User: The target is a Clan AA aspartic protease from a Poribacteria bacterium: MIIGKIRADQEAVIELEVVGLNHNEKVEVVIDTGFTGFLMLPSDLIKRLGLQLIGNRRAILGDGSPVSFDLYLAKVVWHGRTRDVPALGAKHDGALIGMSMLSGSRAVLEIVPNGTVTIAPLA

The starting design is a nanobody: EVQLVESGGGLVQPGRSLTLSCAASGFTLSLYRPGWYRQAPGKQRELVAAIEDDITDYADSVKGRFTISRDNAKNSIYLQMNSLRPEDTALYYCAADDPRDPFKNYWGQGTQVTVSS

Structure prediction before any mutation:
């Protein structure tokens, strides 16, 4: 079971361990149910961990403008196991997990200041 | 059998032009997001240009100098490289990403471009 919290700004966050070439880092990630992908990571973290570029994706922003994201191979600890997932390189600071990462899990958010976030695998 | 084959690399002087070509076989390139990537010695691989549905994307370092184009009848993409600089020296790869599956992507073996006096 993954345990997280509701921040004062009402973001639901968890800690994610990302496996790098020479070391691992733990990063705080925001749960974003409006993001259908797996993972978005800060570019500085991607560089520090030496993650492999595996492609590129074009997305359309809310204002209709196209934007290009680099796509990386990330290895993360998810429900106690290492897992390969695609990660987009974020243009700004911050990390997100999306609905594809959450697939097969039950997420419970107690949306109050310092509320609990839990993510458990479904049976 | 899926293949991407690059050609057109070589040694050129700064300020000159070069055109790279990439021919795909075994799949329809226009259904993918094809592009050019490059890797200089000691550096990480980076996107140079990509094209999907006739919309192009470029790395900031090549905007205004490089042009990606596509010929669907030949199942090919091209990279016109103008005003070449020594920092453009790299192994250039043709690659195509499946927009529906982030782990389904195809890569060529690369063609070397060297820009020096």
């Amino acid at each position: 079971m993954i345990i997280g919290k509701i921040r004062a700004d009402q973001e639901a966050v968890i800690e994610l361990e990302v496996v790098g070439l020479n070391h691992n880092e733990k990063v705080e990630v925001v749960i974003d149910t409006g993001f259908t992908g797996f993972l978005m990571l800060p570019s500085d973290l991607i560089k520090r961990l030496g993650l492999q570029l595996i492609g590129n994706r074009r997305a359309i922003l809310g204002d209709g403008s196209p934007v290009s994201f680099d796509l990386y191979l990330a290895k993360v600890v998810w429900h106690g196991r290492t897992r390969d997932v695609p990660a987009l390189g974020a243009k700004h600071d911050g990390a997100l997990i999306g609905m594809s990462m959450l697939s097969g899990s039950r997420a419970v958010l107690e949306i109050v200041p310092n509320g609990t976030v839990t993510i458990a695998p479904l049976a | 059998e899926v293949q991407l084959v690059e050609s057109g690399g070589g040694l050129v002087q700064p300020g000159r032009s070069l055109t790279l070509s990439c021919a795909a076989s075994g799949f329809t390139l226009s259904l993918y997001r094809p592009g050019w990537y490059r890797q200089a010695p000691g550096k990480q691989r980076e996107l140079v240009a990509a094209i999907e549905d006739d919309i192009t994307d470029y790395a900031d370092s090549v905007k205004g100098r490089f042009t990606i184009s596509r010929d669907n009848a030949k199942n090919s993409i091209y990279l016109q490289m103008n005003s070449l600089r020594p920092e453009d020296t790299a192994l250039y790869y043709c690659a195509a990403d499946d927009p529906r599956d982030p782990f389904k992507n195809y890569w060529g073996q690369g063609t070397q471009v060297t820009v020096s006096s």

How does it sit?

Model: Its CDR loops and framework lie along the target's I54 to R58 strand. Binder R33, Y37 and D97 hydrogen-bond to target N56, binder D53 pairs with target R58, and binder P102 and F103 rest on target P86. Numbering is sequential along each chain, not by antibody convention. All structures and binding effects here are computed, not measured.

User: Does E52D/D57S confer improved recognition of the target?

Model: In CDR2, E52 grazes target R58, and D57 grazes target R58 and S68. No, predicted recognition worsens sharply. No reliable pose emerges, and neither substitution can be blamed alone.

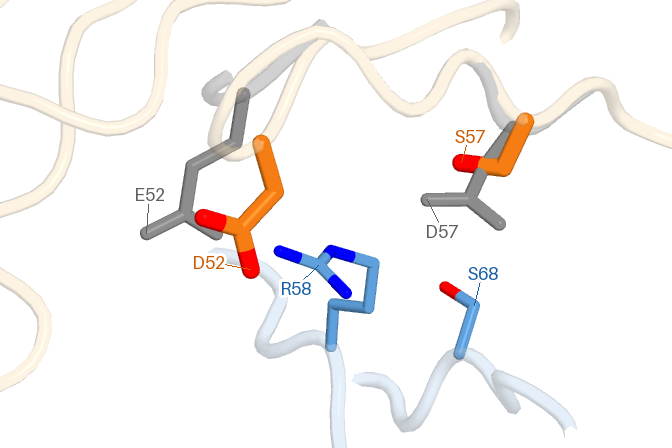
E52D/D57S laid onto the starting pose near target R58 and S68, with old side chains gray, new ones orange and target residues blue. Here and below, any dashes link polar atoms that lie close in one sampled model; only those that persist from model to model count as bonds in the text.

User: Thinking about P102L for the binder. Worth it?

Model: P102, in CDR3, touches target P86. Not for binding; little change is expected, so the starting design stays. Leucine also reaches target R57 and L71, apparently without benefit.

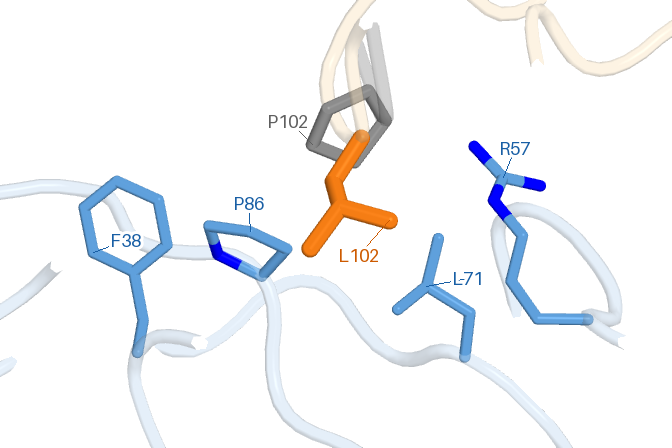
P102L beside target F38, R57, L71 and P86.

User: What is the expected binding outcome of L31E/D97S?

Model: L31, in CDR1, has no lasting contact. D97, in CDR3, touches target G55, bonds to the N56 backbone and forms a salt bridge with R57. Probably improved binding, and this mutant becomes the working design.

E31 has no steady partner either, and S97 keeps only the backbone bond. Binder R33 gains a hydrogen bond to target S68, while binder N105 and W107 make new contacts with target I54. A smaller residue at 97 may let its neighbors settle against the strand, though the two substitutions' effects cannot be separated.

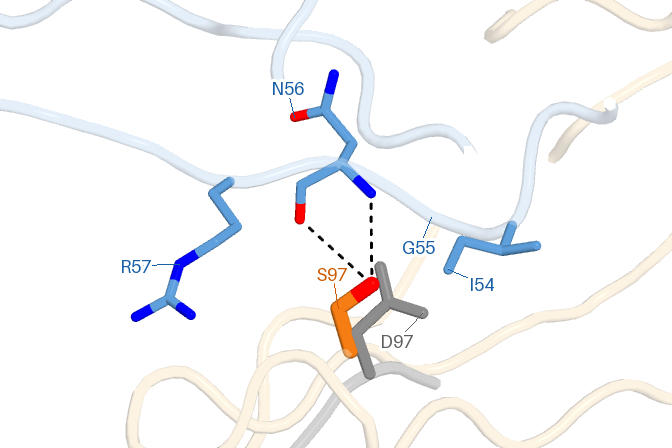
D97S beside target I54, G55, N56 and R57.

User: Does R33K improve recognition?

Model: R33, in CDR1, hydrogen-bonds to target N56 and S68 and lies along N56 to R58, despite R58's like charge. No, predicted recognition worsens. Lysine holds only N56, and binder N105 and W107 lose their new I54 contacts. Positive charge alone seems insufficient.

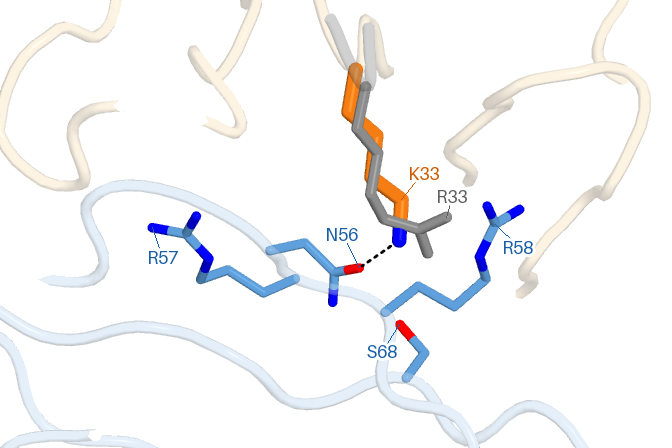
R33K beside target N56, R57, R58 and S68.

User: Is R33Y worth making?

Model: It replaces the arginine bridging target N56 and S68. Probably not; binding is predicted to fall steeply. The mutant has no dependable pose, perhaps because a rigid ring cannot reproduce that bridge.

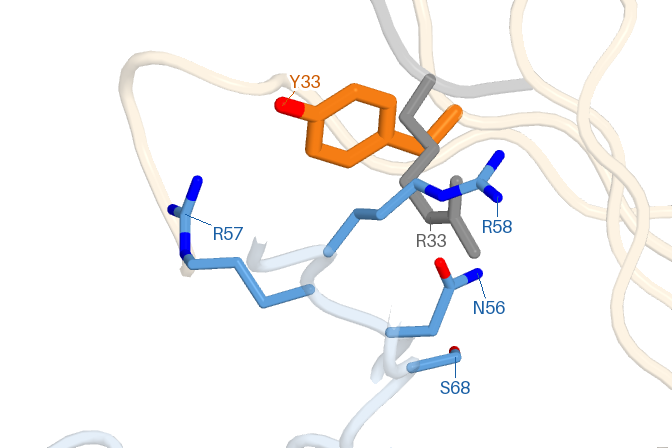
R33Y with target N56, R57, R58 and S68.

User: What outcome is expected for R33H?

Model: The same arginine contacts are at stake. Probably greatly diminished binding, with no clear placement on the target. Histidine can hydrogen-bond, but likely lacks the reach.

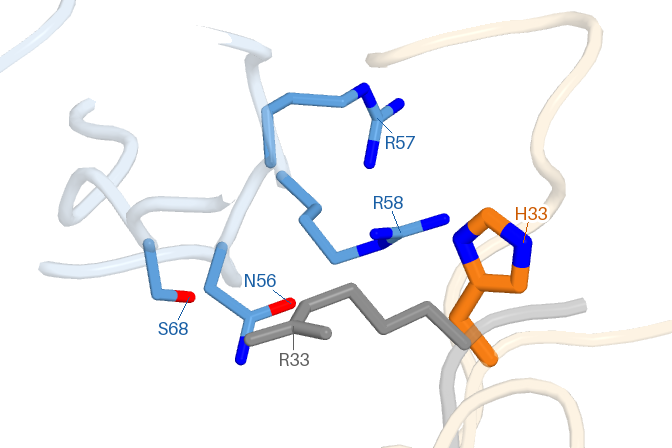
R33H near target N56, R57, R58 and S68.

User: Does P102Y confer better recognition?

Model: In the working design, P102 touches target L71 and P86. Yes, predicted recognition improves, and the substitution is carried forward. Tyrosine keeps both contacts and adds target F38 and R57, while binder Y37 gains hydrogen bonds to target N56, D70 and the G55 backbone. The broad ring probably fills this largely hydrophobic patch better than leucine, which makes no contact with F38.

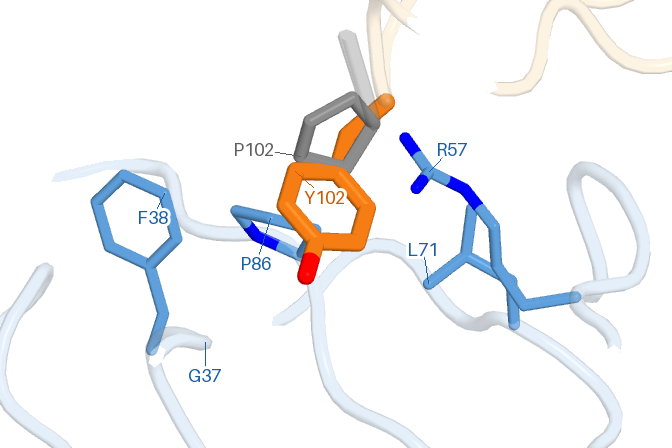
P102Y beside target G37, F38, R57, L71 and P86.

User: Thinking about R33N. Worth it?

Model: R33 still bonds to target N56 and S68. Probably not; a large loss of binding is predicted, with no trustworthy pose. Asparagine is polar but presumably too short to span those partners.

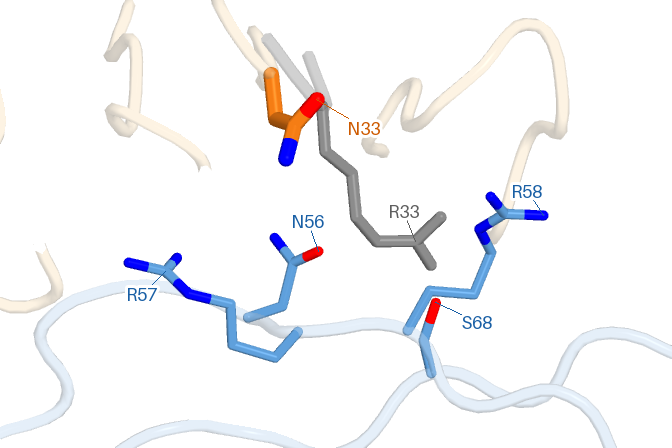
R33N beside target N56, R57, R58 and S68.

User: What is expected of R33Y with Y102 present?

Model: Arginine makes the same contacts along the target strand as before. Probably much weaker binding. The pose is again unresolved, so Y102 does not appear to compensate.

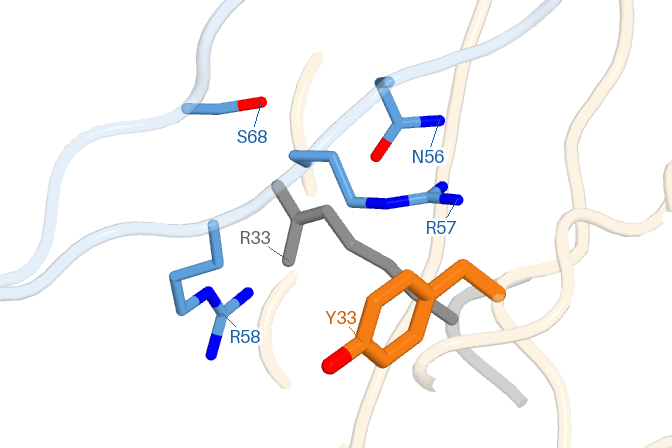
R33Y alongside target N56, R57, R58 and S68.

User: Does Y102P/N105M improve recognition?

Model: Y102 covers target F38, R57, L71 and P86, and N105, also in CDR3, touches target I54. No, predicted recognition is far worse. Proline retains only P86, while methionine touches I54 and G55. Binder Y37 trades its newer hydrogen bonds for one to the target's N56 backbone. Losing the ring is a plausible cause, but methionine's share is unknown.

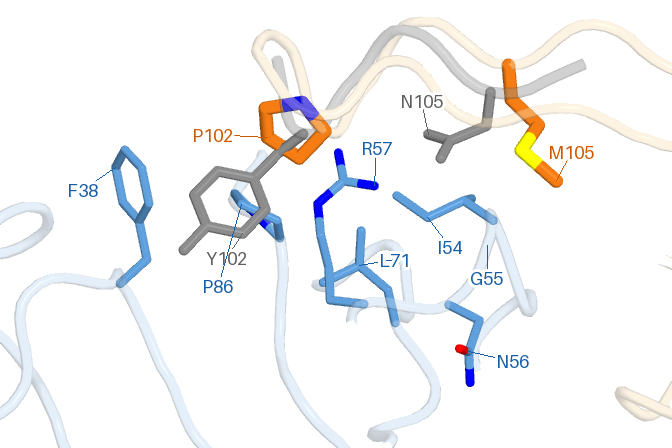
Y102P/N105M with target F38, I54 to R57, L71 and P86.

User: Would R100Y be worth it?

Model: R100, in CDR3, only brushes target R57. Probably not; binding is predicted to drop sharply. Tyrosine finds no stable partner, the backbone bond to target R57 shifts from binder P99 to D98 and D101, and binder Y37 loses its bonds to target G55 and D70. R100 may therefore help shape the loop.

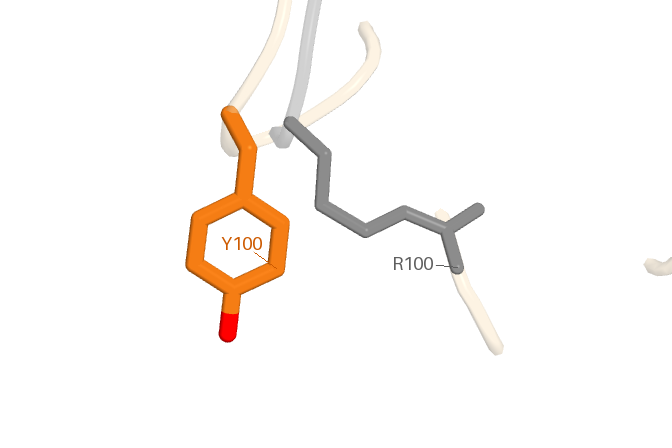
R100Y, with no target residue close enough to draw.

User: What is the expected binding outcome of D53G?

Model: D53, in CDR2, forms a salt bridge with target R58. Probably diminished binding. Glycine makes no lasting contact, and binder D57 loses a bond to the target's S68 backbone. The missing charge pair is the likely reason.

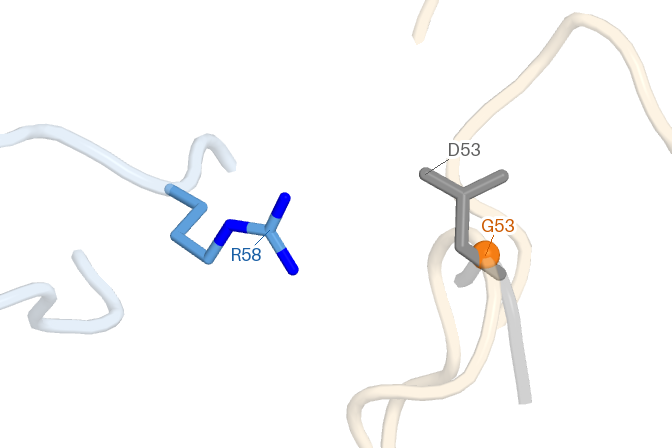
D53G beside target R58.

User: Does Y102R give improved recognition?

Model: Y102 lies against target F38, R57, L71 and P86. No, predicted recognition worsens greatly. Arginine touches only P86, and binder Y37 loses its newer hydrogen bonds. A positive side chain probably suits this greasy patch poorly, especially beside target R57.

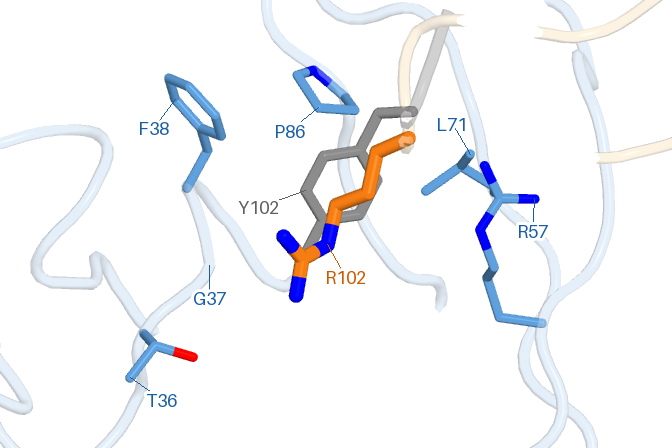
Y102R near target T36, G37, F38, R57, L71 and P86.

User: Considering E52Y. Worth it?

Model: E52 now holds target R58 through packing, a salt bridge and a backbone hydrogen bond. Probably not; predicted binding falls steeply, and no convincing pose remains. Tyrosine removes the complementary charge and may crowd the site.

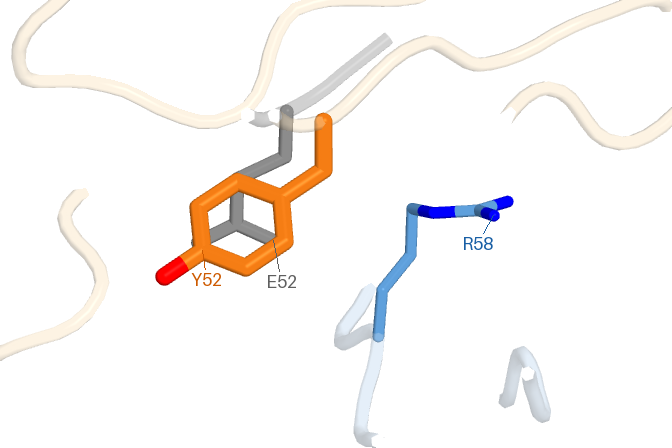
E52Y beside target R58.

User: What binding outcome is expected from R33D/I55Q?

Model: R33 bridges target N56 and S68, and I55, in CDR2, rests on target P66. Probably far weaker binding, without a reliable pose. An acid might seem suited to nearby target R58, but aspartate likely cannot replace arginine's reach. I55Q may also contribute.

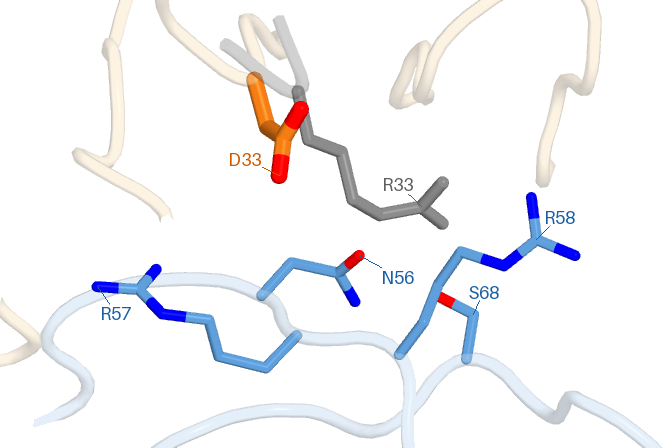
R33D beside target N56, R57, R58 and S68.

User: Does P34A confer improved recognition?

Model: P34, in CDR1, has no persistent target contact. Yes, predicted recognition improves, and the substitution joins the working design. Alanine has no steady contact either, but binder Y37 and L47 now pack against target N56, while binder D57 loses its bond to the target's S68 backbone. Removing proline may relax the backbone beside R33, though the contacts do not establish this.

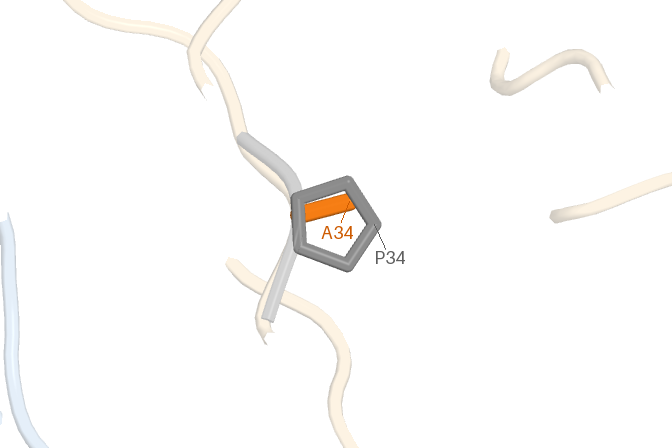
P34A, with no target residue near enough to show.

User: Which design ranks highest overall?

Model: L31E/P34A/D97S/P102Y, which has a confidently modelled interface and is predicted to bind far better than the start: EVQLVESGGGLVQPGRSLTLSCAASGFTLSEYRAGWYRQAPGKQRELVAAIEDDITDYADSVKGRFTISRDNAKNSIYLQMNSLRPEDTALYYCAASDPRDYFKNYWGQGTQVTVSS

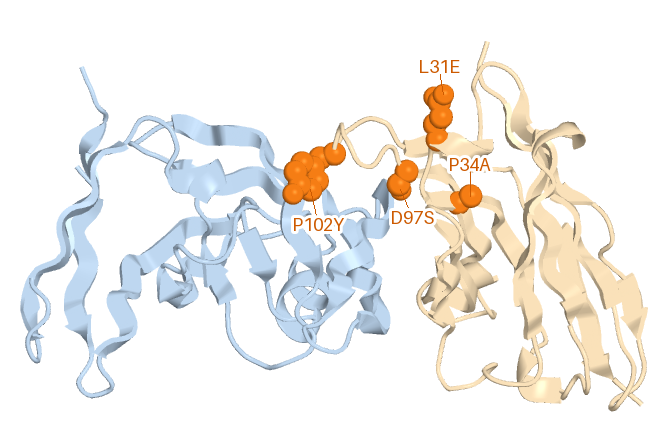
The final complex, with the target pale blue, the binder pale orange and side chains that differ from the start as orange spheres.

User: What does this target want from a binder?

Model: The predictions favor polar contacts along the target's I54 to R58 strand. That means arginine at binder position 33 to span target N56 and S68, acids at 52 and 53 for target R58, and tyrosine at 37 to bond with target G55, N56 and D70.

They also favor aromatic packing, with binder Y102 across target F38, L71 and P86, and binder F103 and W107 against target I54. Alanine at 34 and arginine at 100 seem to help indirectly, while serine at 97 is supported only together with E31.

They disfavor replacing binder R33, even with lysine, removing the CDR2 acids, putting arginine at 102, or assuming that a residue with little target contact is free to change.